Designing a minibinder for Expansin-B6

The target is the expansin-like EG45 domain of Arabidopsis thaliana Expansin-B6.

Target sequence: GGACGFAVANPPLYGMVSAGGPSVFNNGIGCGTCFQILCNGHPACSRRPITVTITDECPGGPCASEPAHFDLSGKAMGALARPGQGDRLRSAGVLRVYYRRVECLYRRT

Starting binder: NNPLKKDKDPGDLSLQEFIEVLKEIYGEPVDMIEDKERRVLYVIFEDDKGELIPIPLELNPGDVVN

Modelled complex:
């Protein structure tokens, strides 16, 4: 699935994936790269970092208008939110996050 | 319009900056566990409910954690 052609729902990704804006997707060079993401600026944020793999492109709109943009999967957005508060976080629109590029540390089985 | 990178994006954090944000949220880490074979440090924070939050951090060759 996605522009990178990965099987995103299954091991090792388990749906913890994101589309990237142009600077992140980088014409495909960003495919398979991993980022730690931390949300602290909204009451629904868990304030626990998550890690996602870039598997898709988000080429336009808000994705193109920021230095780096992540369009998180539903599972990843749920993990970014406090338990039961994923919909509150999704309703916030564009969230400011902290992020850093990391090595992909896939869990086994 | 600048073809060179401008100022650093405030959301783009180094490892140390990311740790400092976590320290502001949770206080000092309660434990550290190193996996030398994978070059991964697990820094353990504890939230206000007593739950442990393991943060895997990869080590660059120049990073030193004591």
């Amino acid at each position: 699935g996605g522009a990178c052609g990965f099987a995103v729902a299954n091991p090792p990704l388990y749906g913890m994936v994101s589309a990237g804006g142009p600077s992140v997707f980088n014409n495909g060079i960003g495919c398979g790269t991993c980022f730690q993401i931390l949300c602290n600026g909204h009451p629904a944020c868990s304030r626990r970092p998550i890690t996602v793999t870039i598997t898709d492109e988000c080429p336009g709109g808000p994705c193109a208008s920021e230095p780096a943009h992540f369009d998180l999967s539903g599972k990843a957005m749920g993990a970014l939110a406090r338990p039961g508060q994923g919909d509150r976080l999704r309703s916030a629109g564009v969230l400011r996050v902290y992020y850093r590029r990391v090595e992909c540390l896939y869990r086994r089985t | 319009n600048n073809p060179l990178k401008k100022d650093k994006d405030p959301g783009d954090l180094s490892l140390q900056e990311f740790i400092e944000v976590l320290k502001e949220i949770y206080g000092e880490p309660v434990d550290m566990i190193e996996d030398k074979e994978r070059r991964v440090l697990y820094v353990i924070f504890e939230d206000d409910k007593g739950e442990l939050i393991p943060i895997p951090l990869e080590l660059n060759p120049g990073d030193v954690v004591n």

All structures and binding effects described here are computed, and none has been tested by experiment.

1. L13Y, L15W and V21L are made together. Binder Leu13 rests on target Tyr98 and pairs backbones with Tyr99, Leu15 grazes target Arg100, and Val21 contacts target Leu38 and Tyr98. The result is a far poorer predicted binder and is dropped. It cannot be placed reliably on the target. The larger side chains may crowd the interface, but no single mutation can be blamed.

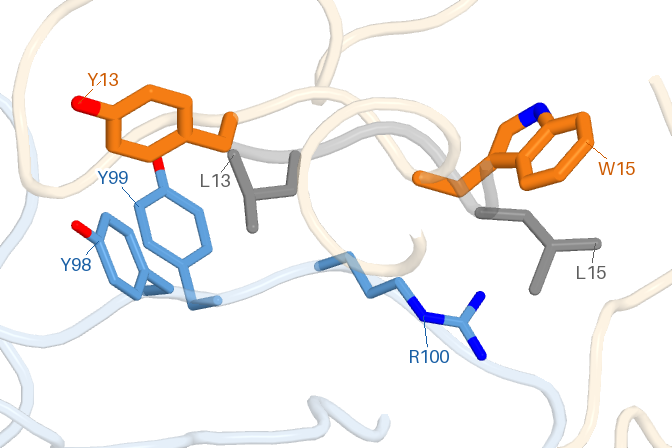
L13Y and L15W near target Tyr98, Tyr99 and Arg100, with old side chains gray, new ones orange and target residues blue. The close-ups each come from a single predicted structure, whose polar contacts are dashed; the text goes by what most predictions agree on, which may be fewer bonds.

2. F18Q replaces a ring in the binder's first helix that lies against target Gln36, Leu38, Pro49 and Arg100. This is predicted to weaken binding greatly, so Phe18 stays. No dependable binding pose emerges, probably because a polar amide cannot replace the ring's broad nonpolar surface.

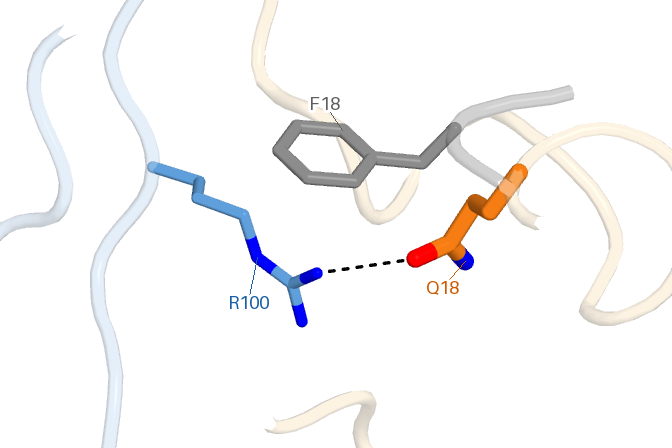
F18Q beside target Arg100, with the old binder overlaid on the new pose.

3. L15D changes the helix leucine that only brushes target Arg100. The variant is a better predicted binder and becomes the current lead. Asp15 forms a salt bridge with that arginine, a plausible source of the gain, although the binder also shifts and its Glu58 loses a bridge to the same residue.

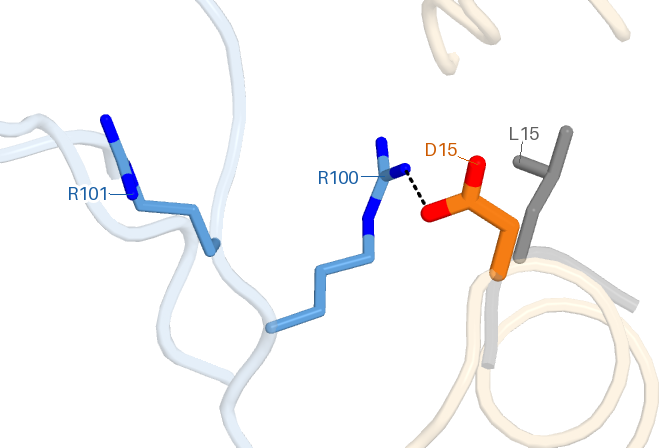
L15D with target Arg100 and Arg101.

4. F18L alters the ring that now spans target Gln36, Leu38, Pro49 and Tyr98 through Arg100. The mutation is computed to be strongly unfavorable and is discarded. Leu18 reaches only target Leu38 and Arg100. Taken with step 2, this suggests that the site needs size and aromatic shape as well as hydrophobicity.

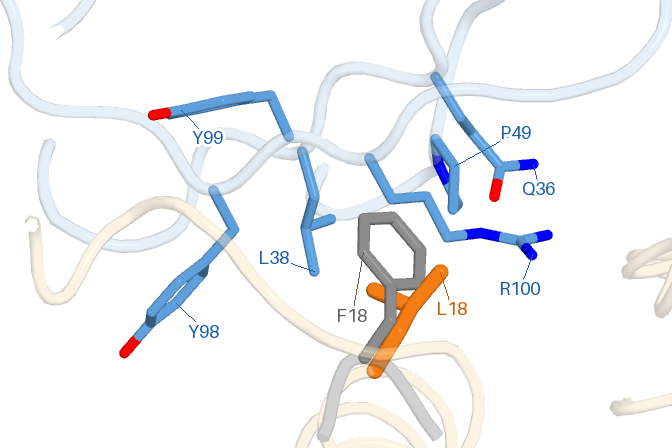
F18L among target Gln36, Leu38, Pro49, Tyr98, Tyr99 and Arg100.

5. This step combines P10R, D15L and E58P. The binder's loop residue Pro10 skims target Tyr98, Asp15 bridges to target Arg100, and strand residue Glu58 sits near target Glu103. Predicted binding strengthens, and all three mutations enter the current lead. In a shifted pose, Pro58 packs against target Val102 and Leu105, and its backbone hydrogen-bonds to Arg100. Binder Arg10 has no stable partner, and Leu15 gives up the salt bridge. Trading charge repulsion for packing at position 58 may help, though its share is not isolated.

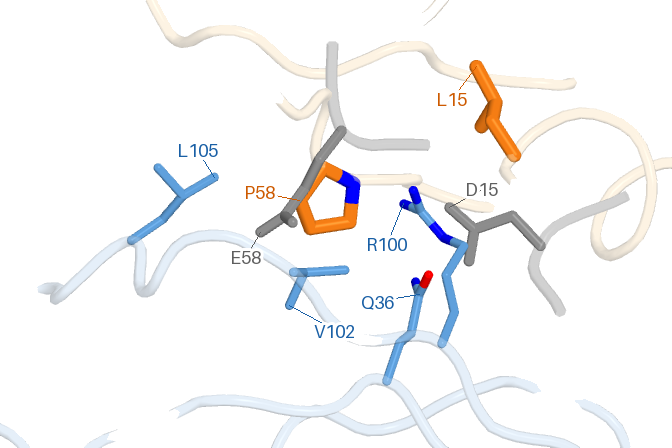
E58P and D15L near target Gln36, Arg100, Val102 and Leu105, with the old binder overlaid on the new pose.

6. K5D reverses the charge of a loop lysine that touches target Val94 and pairs backbones with Leu95. Predicted binding is about the same, and the mutation is not kept. Asp5 makes no lasting contact, but the binder moves and its Arg10 meets target Arg96 and Tyr99, perhaps compensating.

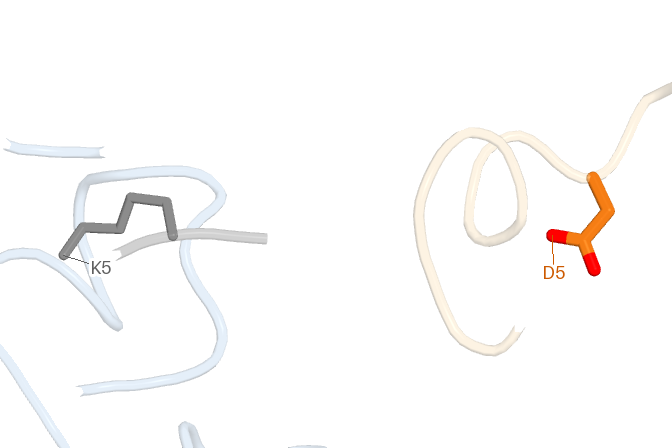
K5D, with the old binder overlaid on the new pose and no target residue close enough to draw.

7. L15D, R38L and P58E come next. Binder Leu15 and Arg38 lightly touch target Arg100 and Leu105, respectively, while Pro58 engages target Arg100, Val102 and Leu105. The combination is a poorer predicted binder and is set aside. Asp15 regains its salt bridge, and binder Leu38 finds no steady partner. Glu58 contacts target Val102 and bonds to the backbone of Glu103, but again brings two negative charges together. The salt bridge apparently cannot offset the other changes.

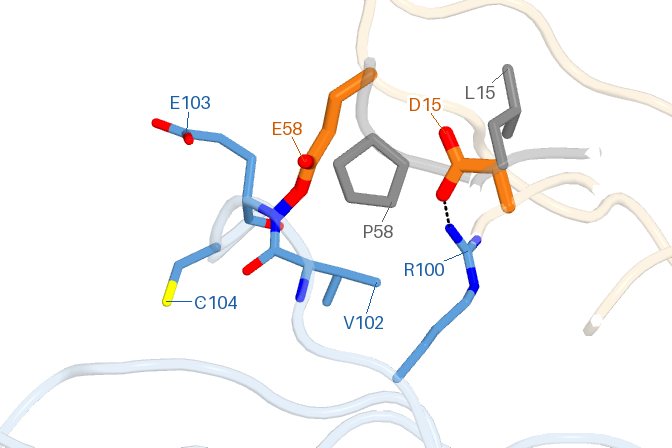
P58E and L15D near target Arg100, Val102 and Glu103, with the old binder overlaid on the new pose.

8. K8I, G11T and R38Y all lie in binder loops. Lys8 leans on target Pro67, while Gly11 and Arg38 just reach target Tyr99 and Leu105, respectively. The set is computed to be unfavorable, leaving the current lead in place. Ile8 packs against target Ala68, His69 and Tyr99, Tyr38 meets target Arg108, and Thr11 stays marginal. These contacts do not explain the loss.

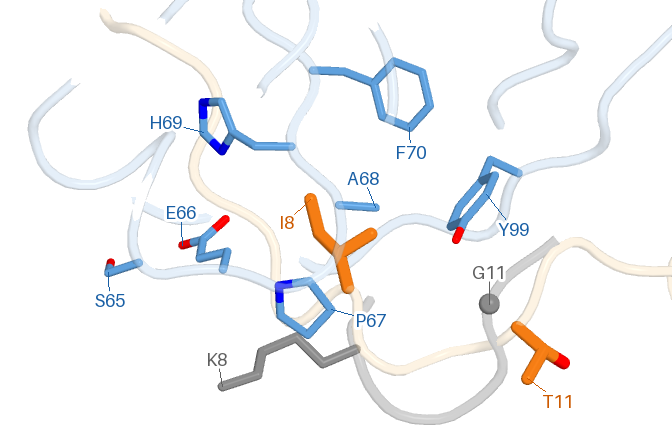
K8I and G11T near target Pro67, Ala68, His69 and Tyr99.

9. L4P replaces a loop leucine that contacts target Met77 and Leu95 and bonds through its backbone to target His69. The computed effect is neutral, so Leu4 remains. Pro4 settles against target Phe70, Leu72 and Val97, seemingly exchanging one nonpolar patch for another.

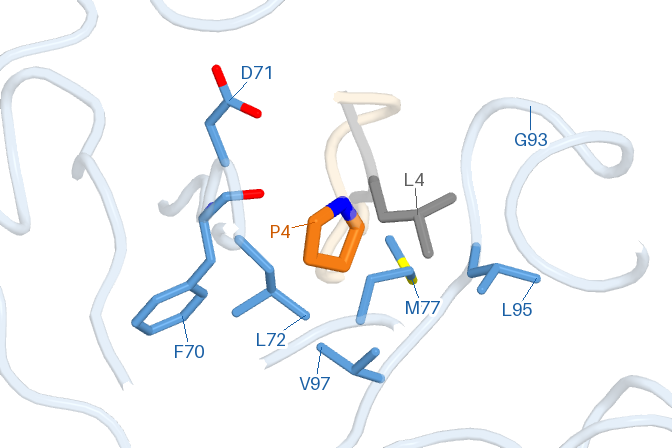
L4P among target Phe70, Leu72, Met77, Leu95 and Val97.

10. L4T puts a small polar residue in place of the same leucine, beside target His69, Met77 and Leu95. Again predicted binding hardly changes, and the current lead stands. The binder shifts and Thr4 has no consistent contact, which suggests that packing here is dispensable.

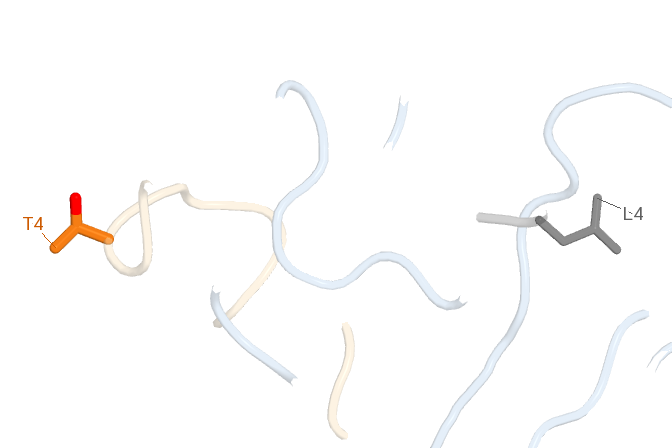
L4T, with the old binder overlaid on the new pose and no target residue within drawing range.

11. G11W adds a large ring where the binder's loop only grazes target Tyr99. The variant is an equivalent predicted binder and is not adopted. In an altered pose, Trp11 contacts target Val24, Phe35, Ala68 and Tyr99, with a backbone hydrogen bond to the last. Why this added contact brings no gain is unclear.

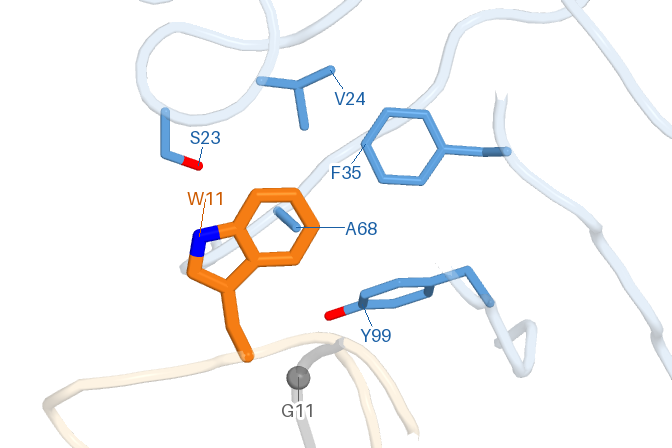
G11W with target Val24, Phe35, Ala68 and Tyr99.

12. N1L changes the binder's first residue, which brushes target Asp71, Leu72 and Ser73. It is predicted to leave binding much as it was, and Asn1 is retained. The pose moves and Leu1 finds no stable partner, as might be expected of a loose chain end.

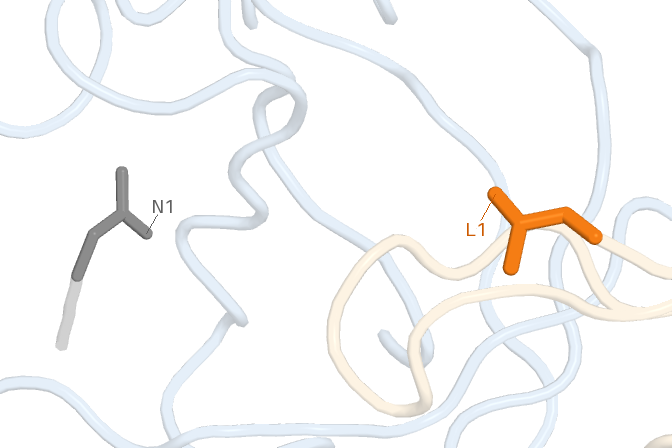
N1L, with the old binder overlaid on the new pose and no target residue near enough to show.

13. K5L removes the binder lysine that contacts target Val94 and the Leu95 backbone. This is computed to be slightly favorable and joins the current lead. Leu5 only skims target His69, Leu95 and Val97, while binder Asn2 gains a hydrogen bond to the backbone of target Leu72. The small benefit may therefore be indirect.

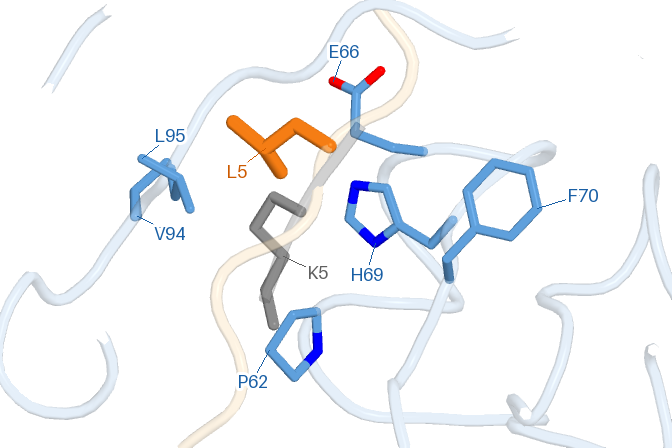
K5L near target His69, Val94 and Leu95.

14. L13E introduces a charge where the binder's loop rests on target Tyr98 and pairs backbones with Tyr99. Predicted binding weakens sharply, so Leu13 stays. The binder shifts, and Glu13 loses both interactions, merely brushing target Arg100. A carboxylate is probably too costly to bury against the tyrosine ring.

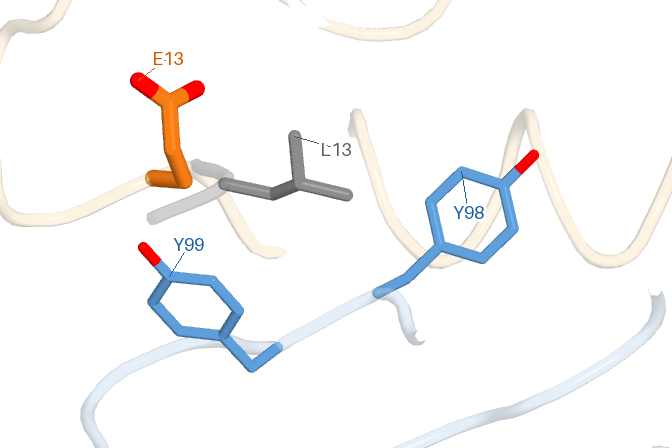
L13E beside target Tyr98 and Tyr99.

15. R10W replaces an arginine that, in the current lead, lies along target Arg96, Val97 and Tyr98 despite the nearby like charge. It also hydrogen-bonds to target Tyr98 and pairs backbones with Tyr99. The variant is a poorer predicted binder and is rejected. Trp10 holds no steady contact in the shifted pose, suggesting that a rigid ring fits here less well than a flexible polar chain.

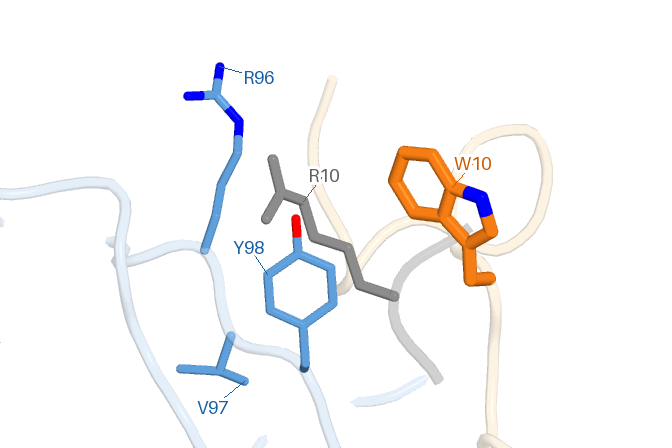
R10W with target Arg96, Val97 and Tyr98.

The best design comes from step 13. It carries K5L, P10R and E58P and is a far better predicted binder than the start, with a confidently modeled interface.

Final binder: NNPLLKDKDRGDLSLQEFIEVLKEIYGEPVDMIEDKERRVLYVIFEDDKGELIPIPLPLNPGDVVN

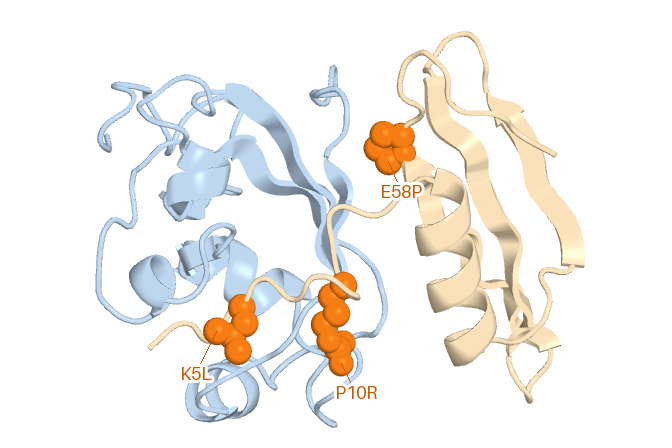
The final complex, with the target pale blue, the binder pale orange and side chains that differ from the start as orange spheres.

The predictions favor a binder that covers target Leu38, Pro49 and Tyr98 with nonpolar side chains. The clearest preferences are aromatic Phe18 and aliphatic Leu13, with binder Val21, Leu22, Ile25 and Ile55 completing the modeled patch. Binder Arg10 and Leu13 also pair backbones with target Tyr99, and position 10 prefers arginine to tryptophan.

Near target Val102, Glu103 and Leu105, the favored designs carry proline rather than glutamate at binder position 58, although that comparison always involves other mutations. Binder Asp15 is favorable in one background, but the best design does without it. Binder positions 1, 4, 5 and 11 tolerate the single mutations tried, with a slight preference for leucine at 5. The predictions argue against a smaller or polar residue at 18, an acid at 13, and adding bulk merely to make more contacts.